User: The target is a flavodoxin-like fold domain-containing protein from Alphaproteobacteria.

Target sequence: MHLLTVIDHPDPNSFTAAVAAQFNNGAEAAGHTTEIADLHSEGFDPRWSMADIESDRNSKTPPDILAEQQRIARADAICLAFPLFWWGMPSMMKGWVDRVWAWGWAYDQLDNPEKSLQKPRTGVLLVPAGARSDEMETAGYLQALETAWTKGTFGYFGLSPRKIELLHGSTGSAKRRRALLERSYAIGFSLPQPGG

Starting binder: GRKPPEDMTPEEKAERRAEINKEIFALKDRLNDLVAEFFEVARDDSLDGKEKMRRLKRIGRQIEKVHDAIIKLRLEWAELQ

Predicted structure:
């Protein structure tokens, strides 16, 4: 398979960058090819603007969005790697989602994510999180993220299968961080085929 | 445990949510064990390359099943709000 890994972190030496690299290393060890879209280093503009709205009317996709859509078109699997900010994606990743997965390219029906316009692709979210797993589980936050991302957003992307890997305790000990890097490698190695 | 959520009392929903949390924690522990086994095999220089790859792929499929089970449980939990 060809894997596109999209990274949202301003520091190339961040833990987010390290888990994305280990995920790609695992995928390559299993015989997959990889491609990186580093949103910060590439200067991706996250701002949803009138140009994006007008593209629905005139069918002229902005050149930066067309380039990202061509990256996706080459891919059989997509990984989104980003730290958990305010129970969501940071601004660069959220803007990439908002602008790239556009009406008429990703979907053309509201309230029906089973009618994605995109071919099935395997989807993985790699999400470093500082909060402990047991607290997030018992407070209902992880379940809300699963509902919004797995049942909602990524259905419209045509991602099947799809999963969220929350890398809890990412601000913890060196031993914990090493275990999370090993997990990221194992997940990359074990990428399932697209289904659906 | 297979009643539809609309037929459950608030107490039944809370009990099932607590059971789901326990099941998820057990699955997370199993995931840790599978990753450890993966790297034991990966580091084993006595295995030939084909046998090593076969075992790693088998462990990888088990990891995927654990992830799928966790996702299903989280979605069930969300329906019991």
């Amino acid at each position: 398979m060809h894997l596109l890994t999209v990274i949202d972190h301003p520091d190339p030496n961040s833990f987010t960058a390290a888990v994305a690299a280990q995920f790609n290393n695992g995928a390559e060890a299993a015989g997959h090819t990889t491609e990186i879209a580093d949103l910060h280093s590439e200067g991706f503009d996250p701002r949803w603007s009138m140009a994006d709205i007008e593209s629905d009317r005139n069918s002229k996709t902005p050149p930066d969005i067309l380039a990202e859509q061509q990256r996706i078109a080459r891919a059989d699997a997509i990984c989104l790697a980003f730290p958990l900010f305010w129970w969501g994606m940071p601004s660069m990743m959220k803007g990439w989602v908002d602008r790239v997965w556009a009406w008429g390219w990703a979907y053309d029906q509201l309230d029906n994510p089973e009618k994605s316009l995109q071919k099935p692709r395997t989807g993985v979210l790699l999400v470093p999180a500082g909060a402990r797993s047991d607290e997030m589980e018992t407070a209902g936050y992880l379940q809300a993220l699963e509902t919004a991302w797995t049942k909602g957003t990524f259905g419209y992307f045509g991602l099947s299968p799809r999963k969220i890997e929350l890398l809890h305790g990412s601000t913890g000990s060196a031993k914990r961080r090493r275990a999370l890097l090993e997990r990221s490698y194992a997940i990359g190695f074990s990428l399932p085929q697209p289904g659906g | 445990g297979r009643k539809p959520p609309e037929d459950m009392t608030p107490e039944e929903k809370a009990e099932r949510r607590a059971e789901i949390n326990k099941e998820i924690f057990a699955l997370k522990d199993r995931l840790n064990d599978l990753v450890a086994e993966f790297f034991e095999v990966a580091r084993d220089d006595s295995l030939d390359g084909k046998e090593k790859m076969r075992r790693l792929k088998r462990i990888g499929r088990q990891i995927e099943k654990v992830h799928d089970a966790i996702i299903k449980l989280r979605l069930e939990w969300a329906e019991l709000q």

Reply: Every structure and binding effect here is computed rather than measured.

User: Does I71R in the binder strengthen or weaken the complex?

Reply: It is predicted to strengthen it greatly. On binder helix 2, I71 rests against target K163. R71 instead lies against target E146 and T150 and hydrogen-bonds to T150. A long polar side chain seems to suit this spot, despite the nearby positive charge of target R162. This variant becomes the incumbent, the design the next step builds on.

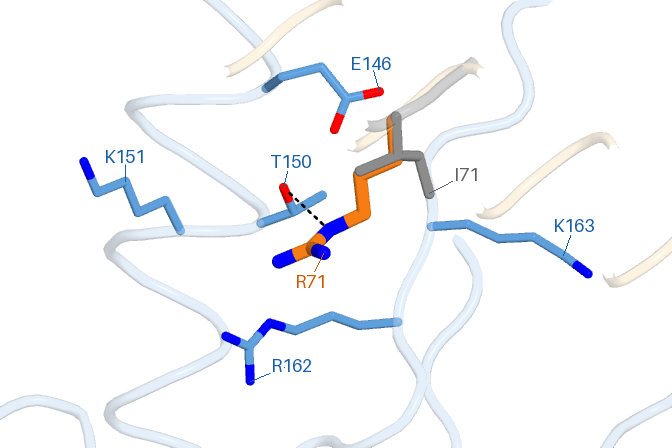
I71R is shown with the old side chain gray, the new one orange, and target residues including E146, T150 and K163 blue. The close-ups each come from a single predicted structure, whose polar contacts are dashed; the description keeps to bonds found in a majority of the models.

User: If we swap in F39I, does the binder hold on any differently?

Reply: Yes, its predicted hold is far weaker. On helix 1, F39 touches target E182 and Y185. I39 keeps only E182, and binder V35 loses its own contact with that residue. The shorter, branched side chain probably cannot span the same surface. F39 stays.

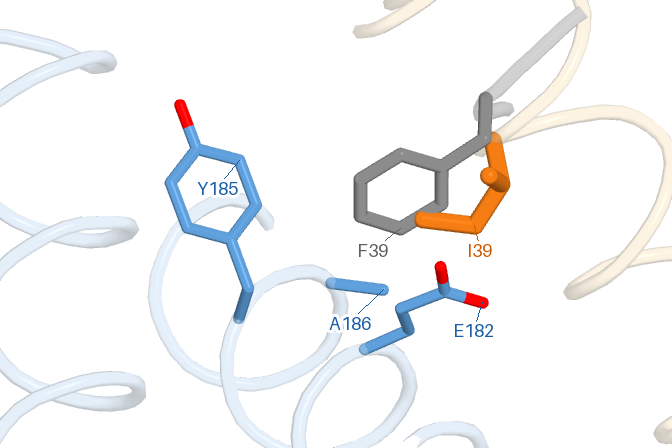
F39I is shown beside target E182, Y185 and A186.

User: Is F38Y likely to make the binder stickier?

Reply: No, it is expected to be much less sticky, so F38 stays. This helix 1 ring nestles against target Y185, A186 and F189, and the tyrosine variant cannot be placed reliably. The added hydroxyl may lack room or a partner in that hydrophobic patch.

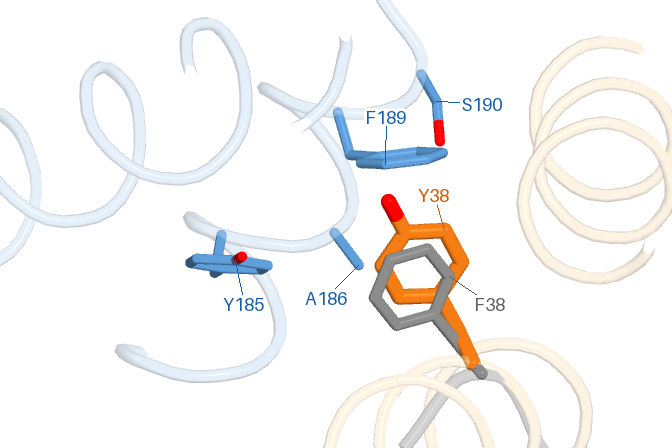
F38Y is laid onto the earlier pose, beside target Y185, A186 and F189.

User: How would binding shift with L56S?

Reply: It would weaken sharply, by the prediction. L56 on helix 2 leans on target F189, and with serine no dependable binding arrangement emerges. A small polar side chain presumably leaves that ring poorly covered. The incumbent keeps L56.

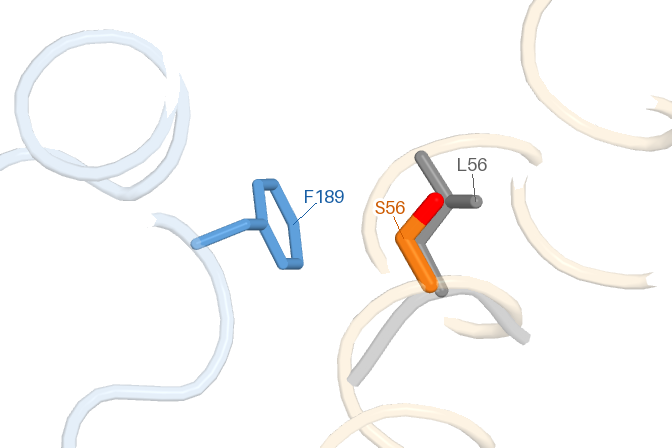
L56S is overlaid on the earlier pose, next to target F189.

User: Does G60T strengthen or weaken the complex?

Reply: It weakens the modelled complex greatly. G60 on helix 2 just grazes target S190, and the variant's placement is uncertain. Threonine may crowd a close approach between helices, though no contact confirms this. G60 remains.

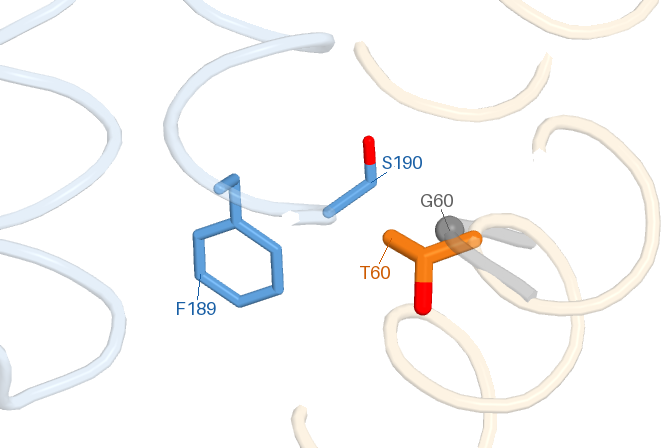
G60T is shown with target F189 and S190.

User: With R71K swapped in, does the binder hold on differently?

Reply: Yes, it is predicted to lose hold. K71 still touches target T150 and stays near the like charge of R162, but it leaves target E146 and hydrogen-bonds to the R162 backbone instead of T150. Arginine's broader tip probably covers this site better, and R71 is kept.

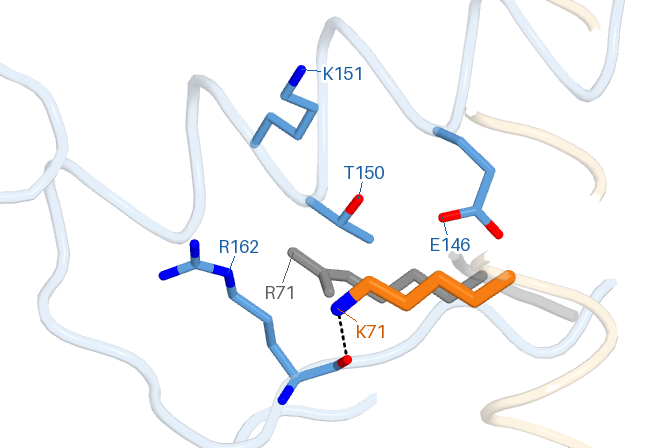
R71K is shown among target E146, T150 and R162.

User: Is A42L likely to make the binder stickier?

Reply: Yes, it is predicted to be stickier. A42 on helix 1 has no consistent target contact, whereas leucine reaches target Y185. This plausibly extends the hydrophobic patch formed by binder F38 and F39. A42L joins I71R in the incumbent.

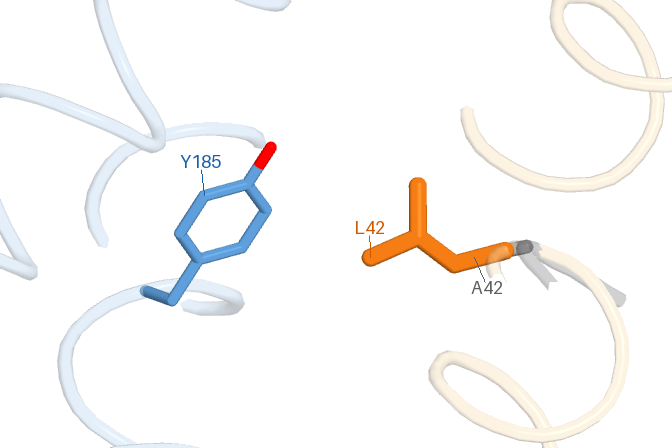
A42L is shown next to target Y185.

User: How would binding shift if the binder took on F38E?

Reply: It is expected to weaken greatly, and no trustworthy bound structure emerges. The replacement trades the ring lying against target Y185, A186 and F189 for a charge that is probably costly to bury. F38 stays.

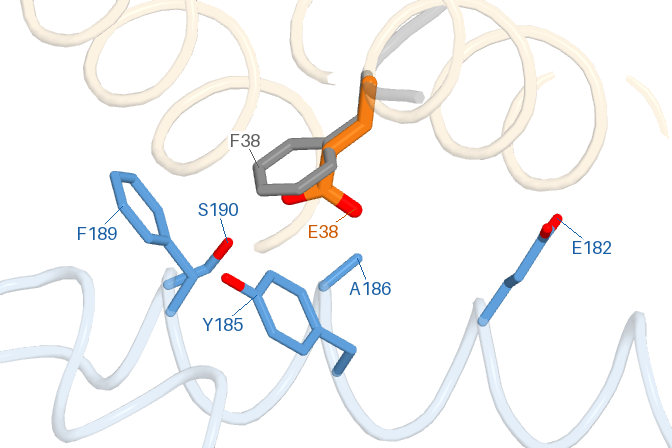
F38E is laid onto the earlier pose, near target Y185, A186 and F189.

User: Does L31D strengthen or weaken the complex?

Reply: It strengthens the computed complex. On helix 1, L31 merely rests against target R183, while D31 forms a salt bridge with it. That pairing apparently outweighs two drawbacks: D31 sits near the negative target E165, and binder H67 loses its hydrogen bond to E165. L31D enters the incumbent.

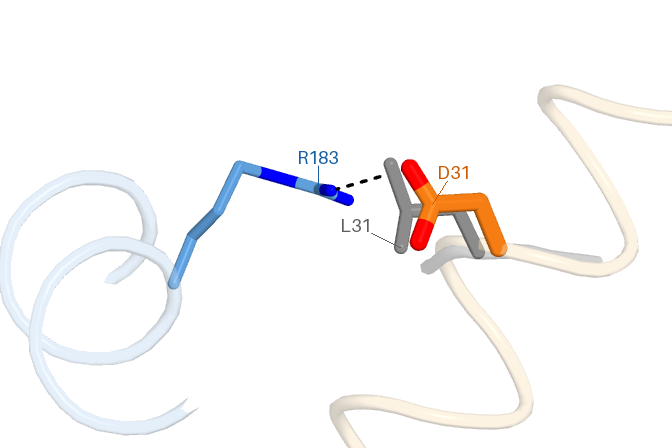
L31D is shown beside target R183.

User: If we swap in F39R, does the hold change?

Reply: Yes, the predicted hold is much weaker. R39 makes a salt bridge with target E182 but gives up Y185, and binder E64 loses touch with target S190. Isoleucine also lost Y185, which suggests that this aromatic contact matters more than an added charge pair. F39 is retained.

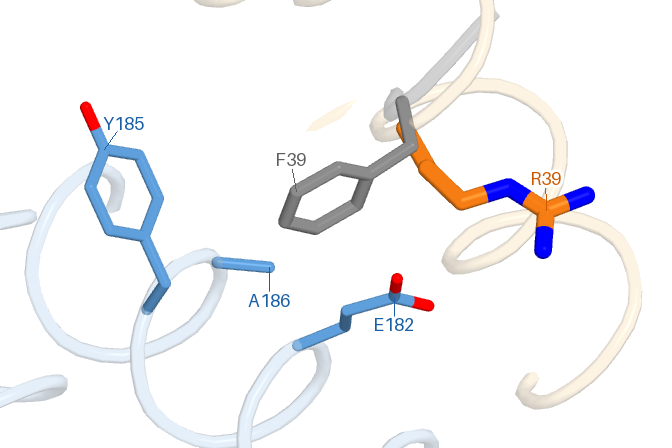
F39R is shown with target E182, Y185 and A186.

User: Now that A42L and L31D are present, is F38Y likely to make the binder stickier?

Reply: No, it is again predicted to be far less sticky, with no reliable placement. The patch at target Y185, A186 and F189 still seems to prefer a plain ring. The incumbent stands.

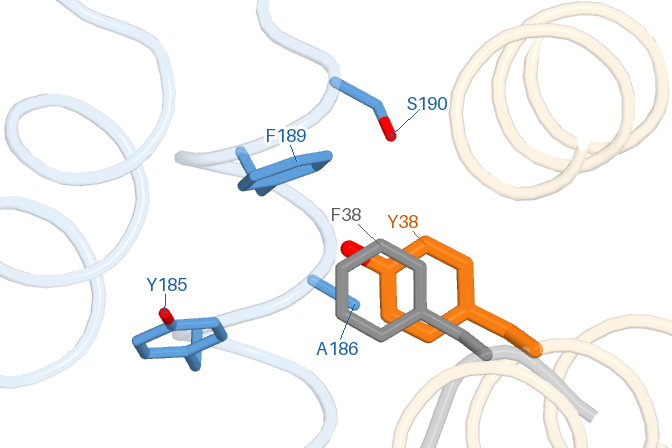
F38Y is shown by target Y185, A186 and F189.

User: How would binding shift with I24R?

Reply: Predicted binding falls steeply, so I24 stays. On helix 1, I24 touches target E137. Arginine keeps that contact and adds salt bridges to target D134 and E137, but binder F25 comes away from target E137 and T138. Disturbing the neighbouring ring may cost more than exposed salt bridges return.

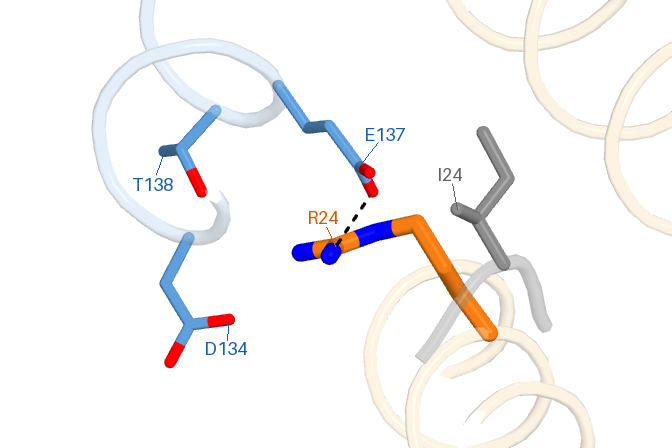
I24R is shown near target D134, E137 and T138.

User: Does R74K strengthen or weaken the complex?

Reply: It is computed to weaken it greatly. R74 on helix 2 forms salt bridges with target E137 and E146 and lies along L142, Q143 and E146. Lysine keeps only L142. The binder shifts, and its I24 and F25 lose contacts, although others appear, including a salt bridge from binder R71 to target E146. Charge alone seems insufficient without arginine's forked tip. R74 stays.

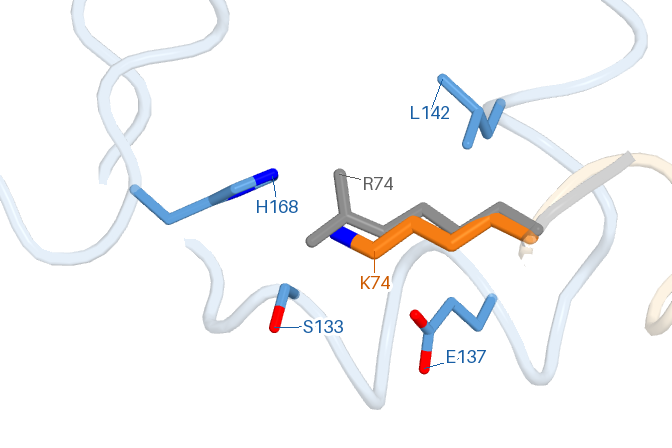
R74K is shown with the old binder laid onto the new pose, near target E137 and L142.

User: If we swap in R74E, does the binder hold on differently?

Reply: Yes, it is expected to hold far less well. E74 also keeps only target L142, and the binder again moves, pulling its I24 and F25 off target E137. The missing salt bridges probably explain both replacements, with repulsion perhaps adding to this one. The incumbent is unchanged.

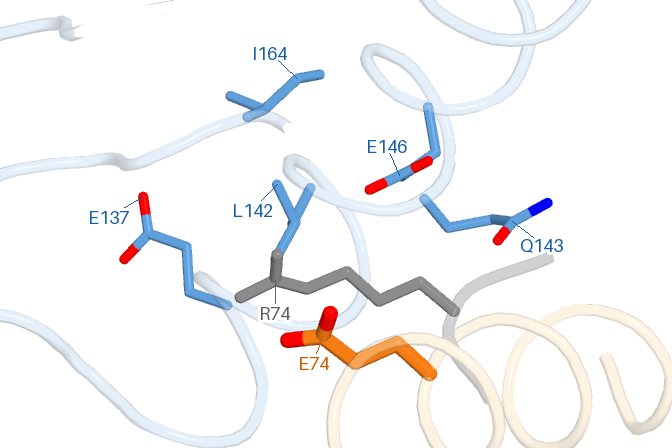
R74E is shown among target E137, L142 and E146.

User: Is H67Q likely to make the binder stickier?

Reply: No, it is predicted to be less sticky. On helix 2, H67 hydrogen-bonds to target K163 and sits against K163 and I187. Glutamine keeps K163 and adds a hydrogen bond to target E165, but loses I187, while binder E64 leaves target S190. The ring's packing may be worth more than the extra bond. H67 remains.

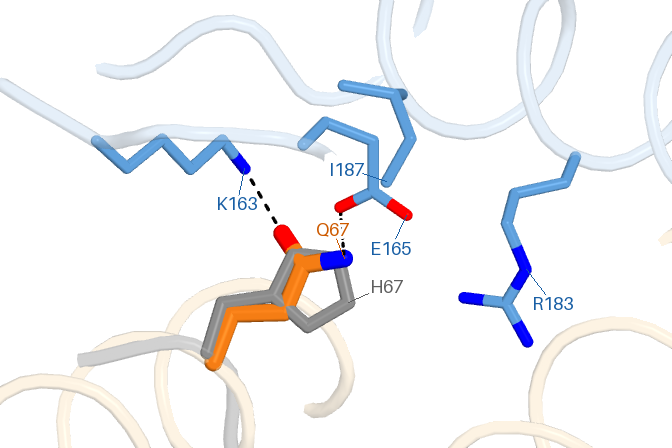
H67Q is shown with target K163, E165 and I187.

User: How would binding shift with I24V?

Reply: It is expected to stay about the same. Valine touches target E137 just as isoleucine does, so the extra carbon appears to add little. The incumbent keeps I24.

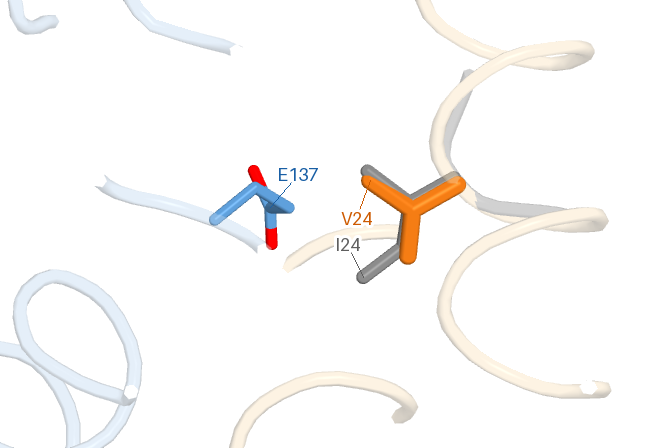
I24V is shown beside target E137.

User: Does E79Q strengthen or weaken the complex?

Reply: It does neither appreciably, by the prediction. In the incumbent, E79 near the end of helix 2 only brushes target K151, as does glutamine, so the charge seems to matter little. E79 stays.

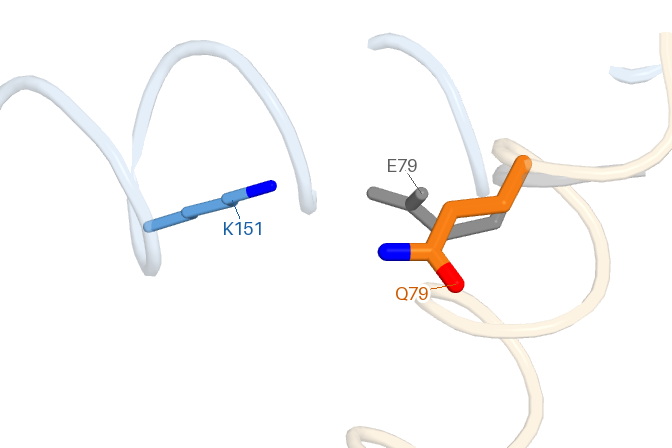
E79Q is shown next to target K151.

User: Which design is best overall?

Reply: The incumbent carrying L31D, A42L and I71R, which is predicted to bind far better than the start.

Its sequence: GRKPPEDMTPEEKAERRAEINKEIFALKDRDNDLVAEFFEVLRDDSLDGKEKMRRLKRIGRQIEKVHDAIRKLRLEWAELQ

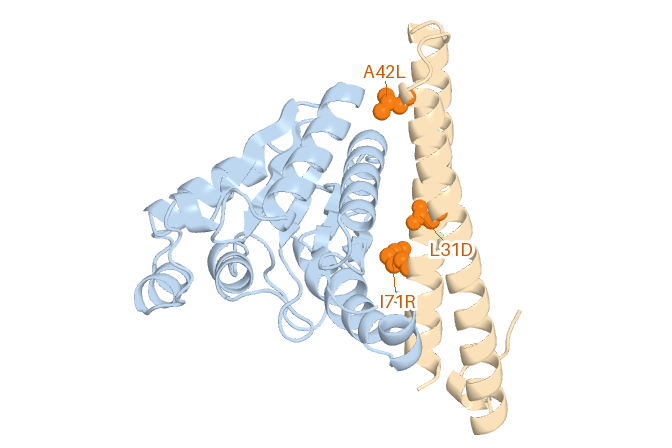
The whole final complex is shown with the target pale blue, the binder pale orange, and side chains that differ from the start as orange spheres.

User: What does this target want from a binder?

Reply: The predictions favor hydrophobic cover for target Y185, A186 and F189, supplied by binder F38, F39, L42 and L56, with glycine preferred to threonine at 60. On the polar surface they favor binder R74 bridging target E137 and E146, binder R71 against target E146 and T150, binder D31 paired with target R183, and binder H67 against target K163 and I187. Valine at 24 and glutamine at 79 are tolerated.

They disfavor a hydroxyl or negative charge at binder position 38, losing the ring at 39 or 67, serine at 56, lysine at 71 or 74, and charge reversal at 74. They also argue against new salt bridges that come at the expense of existing packing, as with arginine at 24 or 39.